# Fitting a nanobody to the replication protein A 14 kDa subunit

The starting design was a 123-residue nanobody modelled against a largely helical surface of the replication protein A 14 kDa subunit from stony corals (Scleractinia).

Target sequence, possibly a single domain: MEAPRVNASMLTQYSGKTVCLVGNVTEISSNGAELKLMACDHKVVKVTLDVPLDEKLQGAVEVIGRVENNCSLSGHRIIPYSNDFDLDAYSQAVSLAADFPEIFGSTQLNGFGH

Starting nanobody: EVQLVESGGRLVRTGGSLRLSCAASGFVSRILAMGWFRQAPGKEREVVAAINLIVDETTHASFVKGRFTISRDNAKNTVYLQMNSLKPEDTAVYYCAAFLRGDPGSRIRAIYWGQGTQVTVSS

All structures and binding effects here were computed estimates that would need confirming by experiment. Numbering is sequential along each chain and follows no antibody scheme.

All three binding loops took part. In CDR1, Leu32 lay against target Ala89 and Gln92. In CDR2, Ile54 and Val55 covered the area around target Tyr90, while Glu57 paired with target Arg5. In CDR3, Arg101 formed salt bridges with target Asp86 and Asp88, and Arg107 with target Asp99. The binder's Ala33, Phe37, Val47, Ala50, Thr59 and Phe99 gathered around the target's hydrophobic Ile103 and Phe104.

Each variant was made from, and compared with, the best nanobody so far, called the reference.

## 1. Gly102Pro and Arg109Phe

Given Gly102Pro and Arg109Phe in CDR3, predicted binding rose. Arg109 had made no lasting contact, whereas Phe109 lay against target Gln92, Ser95 and Leu96. Pro102 only grazed target Gln92, which lost its hydrogen bonds to the binder's backbone at 102 and 103 but gained one to Arg101. The binder's Arg107 salt bridge also disappeared.

Covering the helix with an aromatic ring plausibly outweighed these losses, although neither change was tested alone. Both were carried forward.

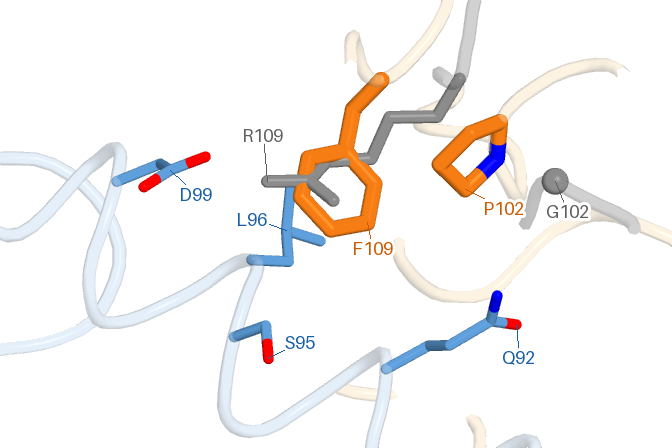
Arg109Phe and Gly102Pro near target Gln92, Ser95, Leu96 and Asp99, with old side chains gray, new ones orange and target residues blue. Only one of the repeated predictions is pictured each time, with dashes for its possible hydrogen bonds; the description keeps to bonds found in a majority of the models.

## 2. Glu57Trp, Thr58Leu and Phe109Gln

When Glu57Trp, Thr58Leu and Phe109Gln were applied, binding was expected to weaken greatly. The variant could not be placed reliably on the target. It gave up Glu57's charge pairing with target Arg5 and Phe109's ring against the helix, while Thr58 had held no stable contact. Any of the changes might have contributed.

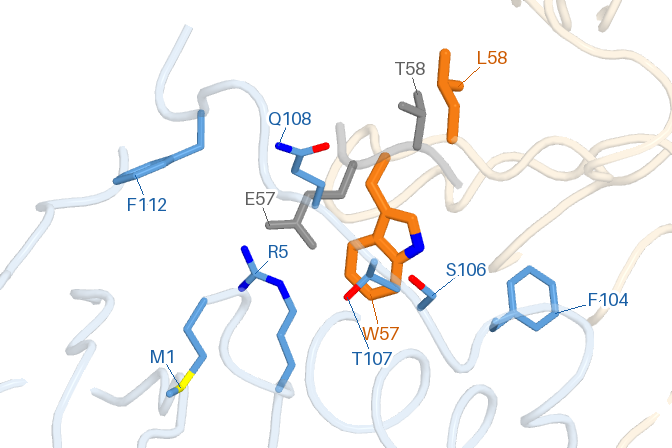
Glu57Trp and Thr58Leu, with target residues including Arg5, Phe104 and Thr107.

## 3. Pro102Leu

In terms of predicted binding, Pro102Leu was a step backward from the reference. Proline had only brushed target Gln92, and leucine found no lasting partner. So small a contact hardly explained the loss; proline may instead have helped by restricting the shape of CDR3.

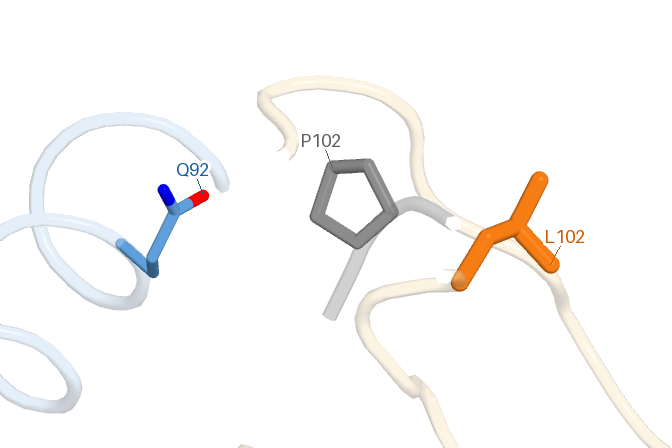
Pro102Leu beside target Gln92.

## 4. Val55Asn and Thr59Val

Binding was modelled for Val55Asn with Thr59Val, and the result was a large loss. No dependable binding arrangement emerged. In the reference's CDR2, Val55 had touched target Arg5, Phe85 and Tyr90, and Thr59 had hydrogen-bonded to the backbone of target Ile103. A polar amide beside aromatic rings, the removal of threonine's hydroxyl, or both could have been responsible.

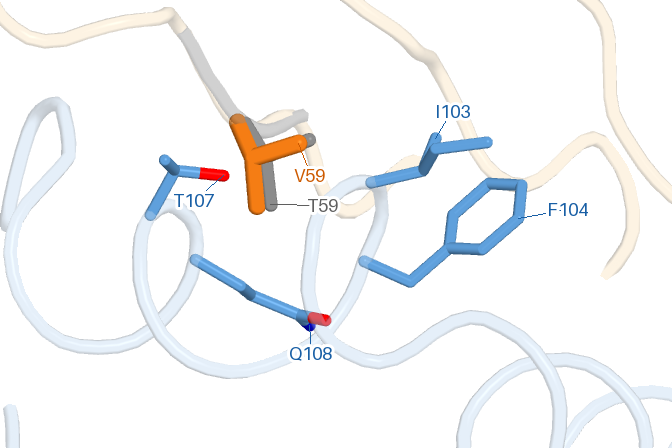
Thr59Val laid onto the reference pose, near target Ile103, Phe104, Thr107 and Gln108.

## 5. Leu32Thr

As I read the prediction, Leu32Thr was a large loss for binding. Leu32 had reached from CDR1 to target Ala89, Gln92 and Leu96, and this change alone left the nanobody's placement uncertain. Threonine, shorter and more polar, probably could not cover that stretch of helix.

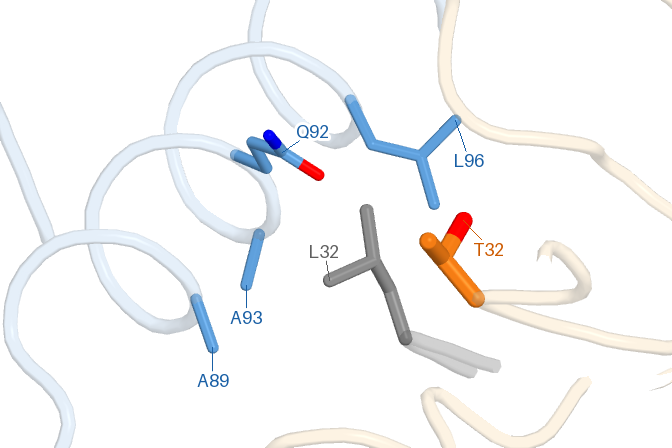
Leu32Thr with target Ala89, Gln92, Ala93 and Leu96.

## 6. Ala50Tyr

Given Ala50Tyr in CDR2, predicted binding dropped sharply. Tyrosine touched target Phe104 just as alanine had, but the binder's Ala33 lost contact with that ring. A new contact between binder Phe109 and target Phe100 did not compensate. The likely lesson was that position 50 had little room for bulk.

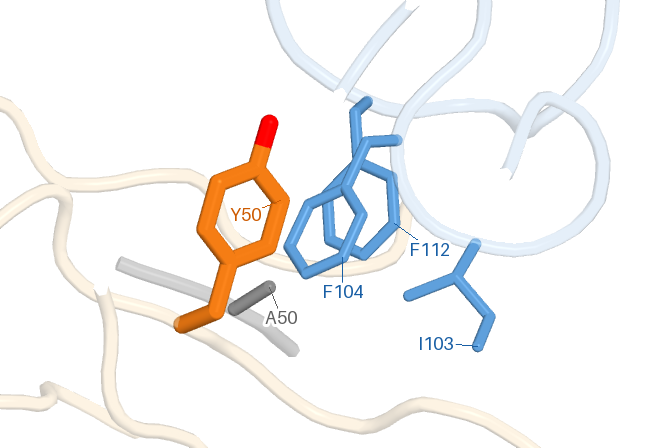
Ala50Tyr with target Ile103, Phe104 and Phe112.

## 7. Ile54Leu, Phe99Ile and Arg101Glu

With Ile54Leu, Phe99Ile and Arg101Glu applied, binding was expected to weaken severely. The modelled complex was too uncertain to interpret. Previously, Ile54 had rested by target Phe85 and Tyr90, Phe99 had covered target Leu96, Ile103 and Phe104, and Arg101 had paired with target Asp86. Charge reversal was a plausible cause, but could not be separated from the reshaped hydrophobic side chains.

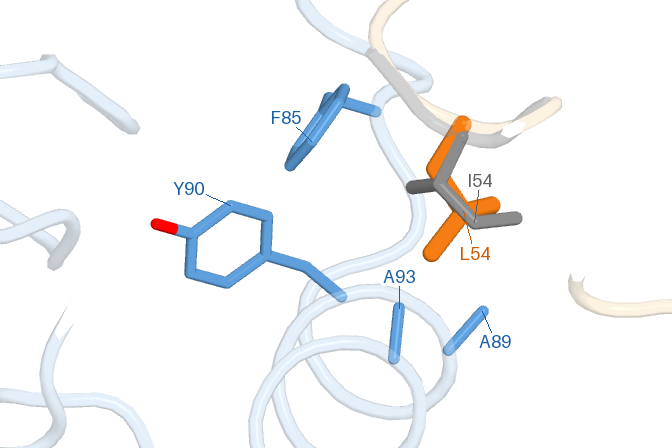
Ile54Leu laid onto the reference pose, with target Phe85, Ala89, Tyr90 and Ala93.

## 8. Arg101His

For predicted binding, Arg101His was a step down from the reference. Histidine still touched target Gln92 but lost the hydrogen bond to it, the salt bridge to target Asp86 and the contact with target Ala89. Being shorter and mostly uncharged, it apparently could not do arginine's job.

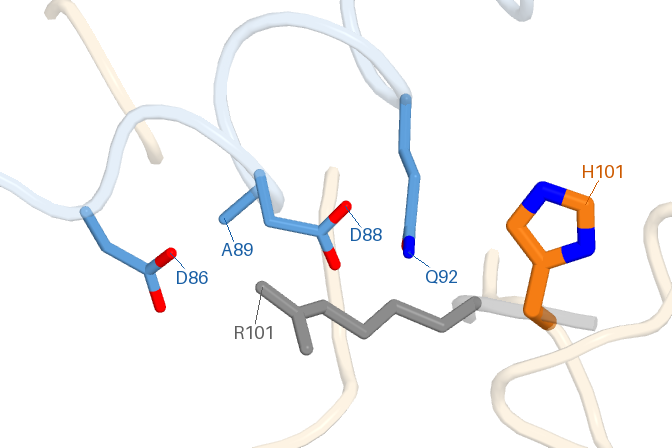
Arg101His with target Asp86, Asp88, Ala89 and Gln92.

## 9. Arg101Tyr

Binding was computed for Arg101Tyr, and the result was a loss relative to the reference. Tyrosine likewise kept only a contact with target Gln92. The binder's Phe109 also left target Gln92 and Ser95 while gaining Phe100. A larger ring thus seemed no substitute for arginine's polar interactions.

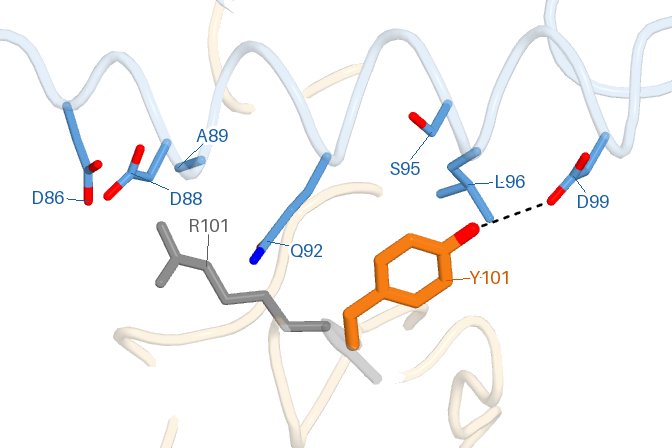
Arg101Tyr with target residues including Asp86, Gln92, Ser95 and Leu96.

## 10. Ala33Phe, Thr58Trp and Phe99Met

On my reading, Ala33Phe, Thr58Trp and Phe99Met together were a predicted loss. Phe33 kept target Phe104 and added Ala93 and Leu96, but binder Leu32 traded target Leu96 for Ala93. Met99 lacked the old ring's contact with target Ile103, and position 58 still had no regular partner. Extra contact at one position may have come at its neighbours' expense.

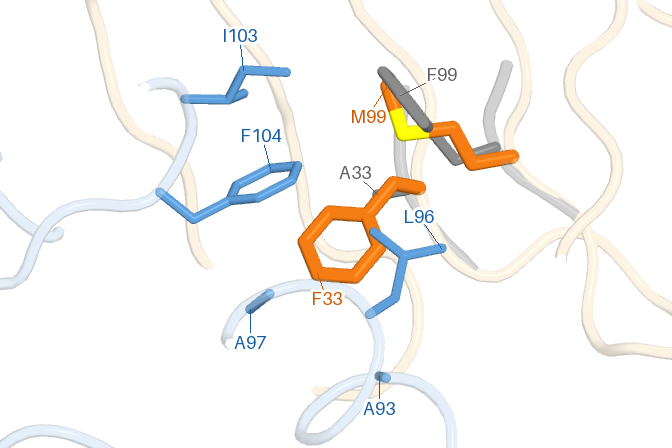
Phe99Met and Ala33Phe with target Ala93, Leu96, Ile103 and Phe104.

## 11. Ile54Asp, Val55Ile and Thr59Arg

Given Ile54Asp, Val55Ile and Thr59Arg, predicted binding fell steeply. No trustworthy placement was found. Aspartate put a charge where Ile54 and Val55 had covered target Phe85 and Tyr90, and a long arginine replaced the threonine bonded to the target's backbone. Either seemed more disruptive than lengthening Val55, though none was isolated.

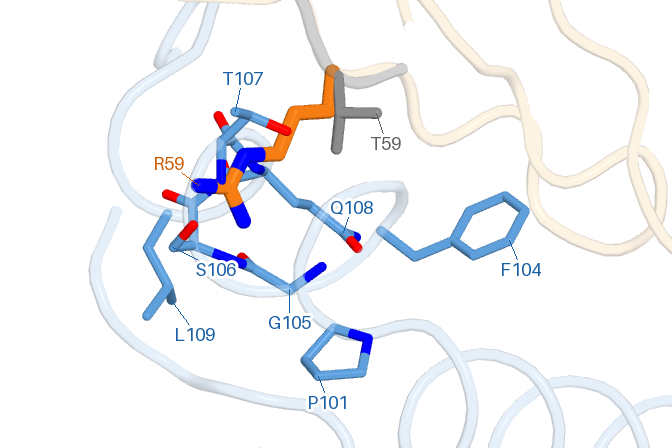
Thr59Arg laid onto the reference pose, near target Phe104, Thr107 and Gln108.

## 12. Arg101Asp

When Arg101Asp was applied, binding was expected to weaken drastically. Unlike histidine or tyrosine here, aspartate left the complex without a convincing arrangement. It removed the salt bridge and brought negative charge toward target Asp86 and Asp88, so repulsion may explain the larger penalty.

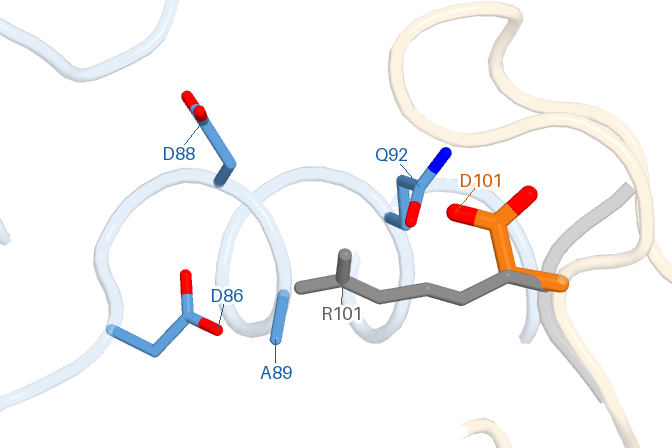
Arg101Asp laid onto the reference pose, with target Asp86, Asp88, Ala89 and Gln92.

## 13. Val28Thr, Asn52Val and Val55Trp

In terms of predicted binding, Val28Thr, Asn52Val and Val55Trp improved on the reference. Asn52 had only skimmed target Ala93, whereas Val52 settled against target Phe104. Trp55 kept target Arg5 and Tyr90, gave up Phe85 and reached Ala93 and Val94. Position 28 made no lasting contact in either form.

Better hydrophobic coverage by CDR2 was the likely reason, though the credit could not be divided. All three changes entered the reference.

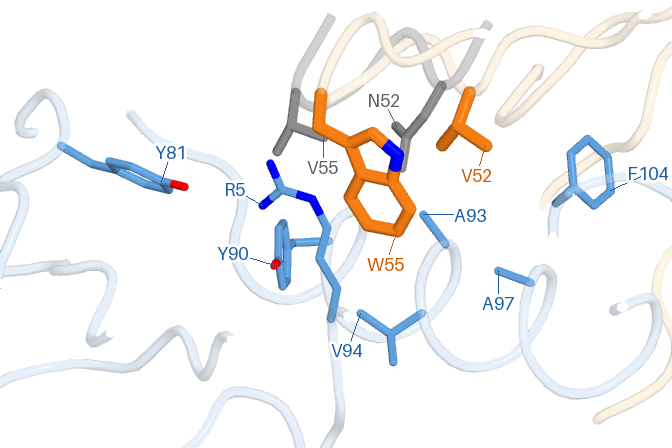
Val55Trp and Asn52Val with target residues including Arg5, Tyr90, Val94 and Phe104.

## 14. Ile54Phe

Binding was modelled for Ile54Phe, and the result was a gain over the reference. Phenylalanine met the same target residues as isoleucine: Phe85, Ala89 and Tyr90. Its ring may have fitted this aromatic patch better. Elsewhere, binder Leu32 gained target Ala93 and binder Thr59 hydrogen-bonded to the backbone of target Phe104, while the binder lost Glu57's salt bridge and Ile111's contact with target Phe100. The change was kept.

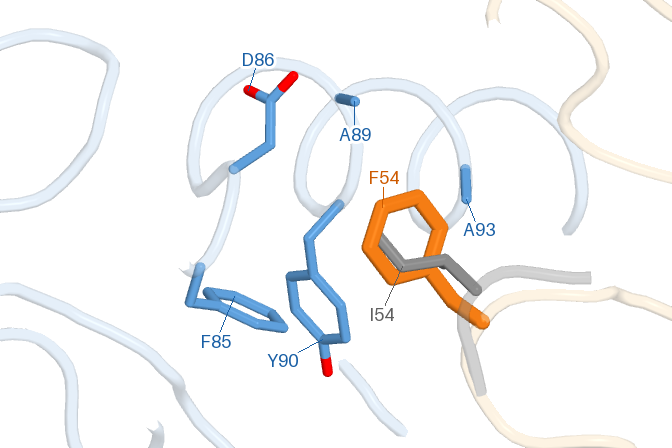
Ile54Phe with target Phe85, Asp86, Ala89, Tyr90 and Ala93.

## 15. Ala33Val and Arg101Gln

As I saw it, Ala33Val with Arg101Gln was a loss for predicted binding. Gln101 hydrogen-bonded to target Asp88 and Gln92 but could not form the salt bridge. The nanobody shifted: its Val33 met target Leu96 and Phe100 instead of Phe104, its Val52 also left Phe104, and its Phe37 left target Ile103. Added bulk, lost charge or both may have moved it.

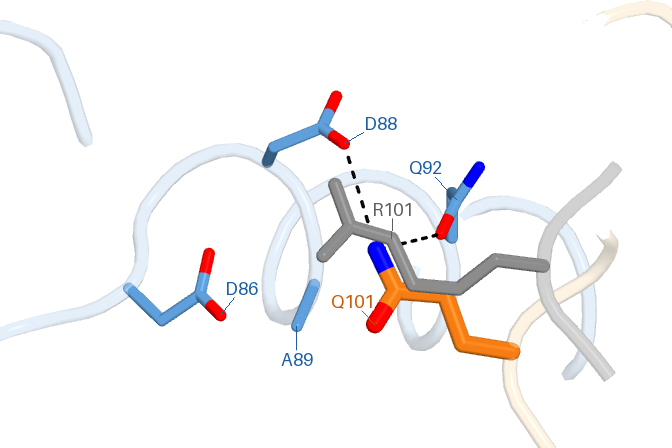
Arg101Gln with target Asp86, Asp88, Ala89 and Gln92.

## 16. Trp55Tyr, Arg101Leu and Phe109Ser

Given Trp55Tyr, Arg101Leu and Phe109Ser, computed binding dropped far below the reference. Tyr55 no longer reached target Ala93 or Val94, Leu101 touched target Gln92 without polar bonds, and Ser109 scarcely met target Leu96. The interface thinned in several places, and a restored salt bridge from binder Glu57 to target Arg5 did not rescue it.

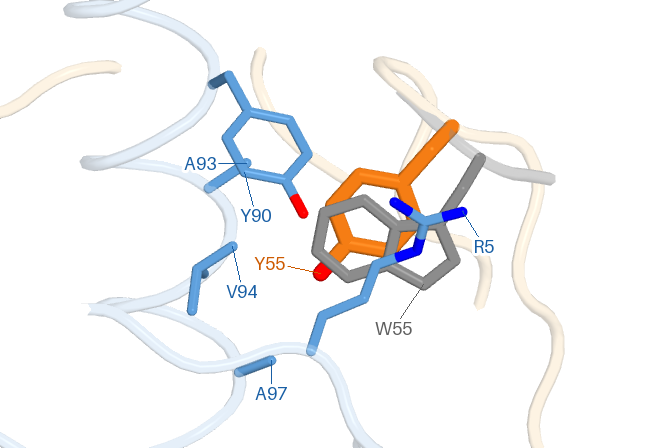
Trp55Tyr with target Arg5, Tyr90, Ala93 and Val94.

## 17. Ala50Phe, Trp55Tyr and Arg101Ile

With Ala50Phe, Trp55Tyr and Arg101Ile applied, binding was expected to weaken greatly. No reliable structure showed why. Earlier variants suggested crowding against target Phe104, reduced coverage of target Ala93 and Val94, and loss of the pairing with target Asp86.

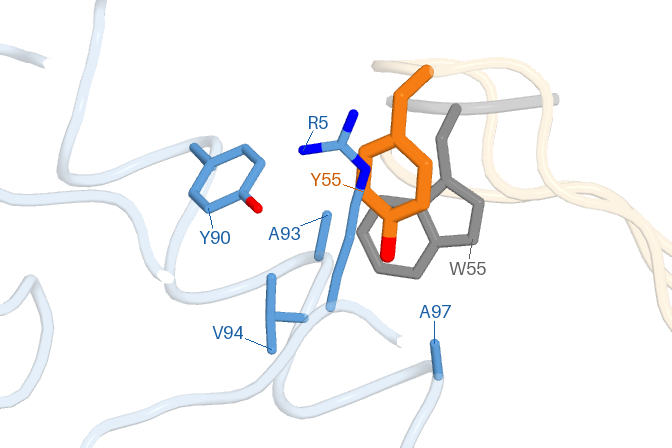
Trp55Tyr beside target Arg5, Tyr90, Ala93, Val94 and Ala97.

## 18. Trp55Val, Pro102Val and Phe109Arg

In predicted binding, Trp55Val, Pro102Val and Phe109Arg were a long step backward. Arg109 kept target Leu96 and formed a salt bridge with target Asp99, and Val102's backbone hydrogen-bonded to target Gln92. However, Val55 left the target's Tyr90 patch for its Leu109 and Phe112, binder Thr59 lost target Phe104, and binder Phe99 lost target Ile103. The new polar bonds apparently could not repay the disturbed packing.

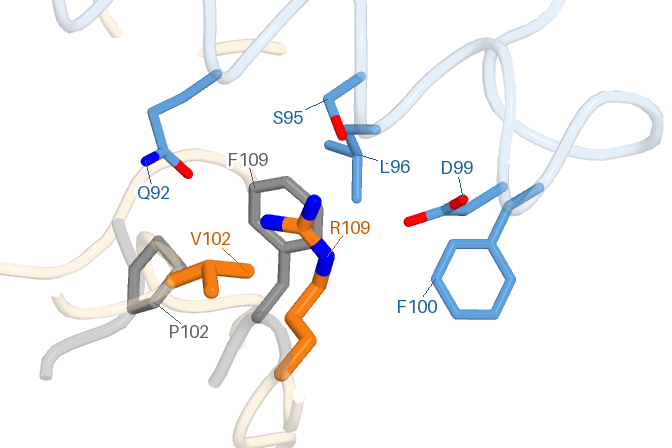
Phe109Arg and Pro102Val with target Gln92, Ser95, Leu96, Asp99 and Phe100.

## What the predictions favored

The best design was variant 14, carrying Val28Thr, Asn52Val, Ile54Phe, Val55Trp, Gly102Pro and Arg109Phe. It was predicted to bind far better than the start, with moderate confidence in its modelled interface.

Final nanobody: EVQLVESGGRLVRTGGSLRLSCAASGFTSRILAMGWFRQAPGKEREVVAAIVLFWDETTHASFVKGRFTISRDNAKNTVYLQMNSLKPEDTAVYYCAAFLRPDPGSRIFAIYWGQGTQVTVSS

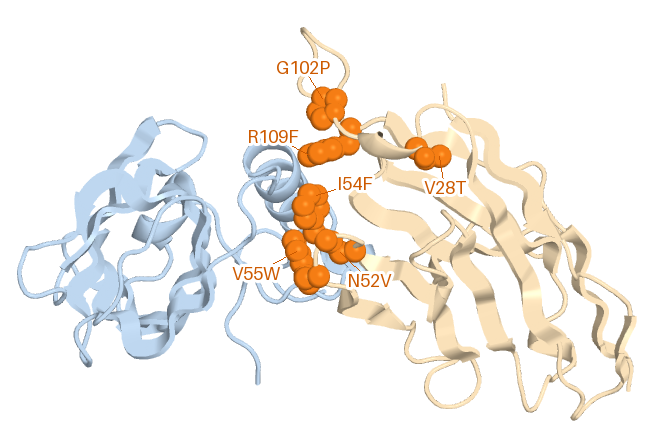
The whole final complex, with the target pale blue, the binder pale orange and side chains that differ from the start as orange spheres.

The predictions favored broad hydrophobic coverage of the target from Phe85 to Leu96. The binder supplied it with leucine at 32 and aromatic rings at 54, 55 and 109. Single changes supported Leu32 and Phe54, while the case for Trp55 and Phe109 rested on combined changes. At the edge of this surface, arginine was preferred at 101, where it could reach both target Asp86 and Gln92; every variant replacing it fared worse. Beside it, proline at 102 outperformed leucine.

Around target Ile103 and Phe104, the favored binder kept small side chains at 33 and 50, hydrophobic Phe37, Val47, Val52 and Phe99, and a threonine at 59 that hydrogen-bonded to the target's backbone. The predictions argued against large rings at 50, a short polar residue at 32, negative charge at 101, and trading established hydrophobic packing for new polar bonds.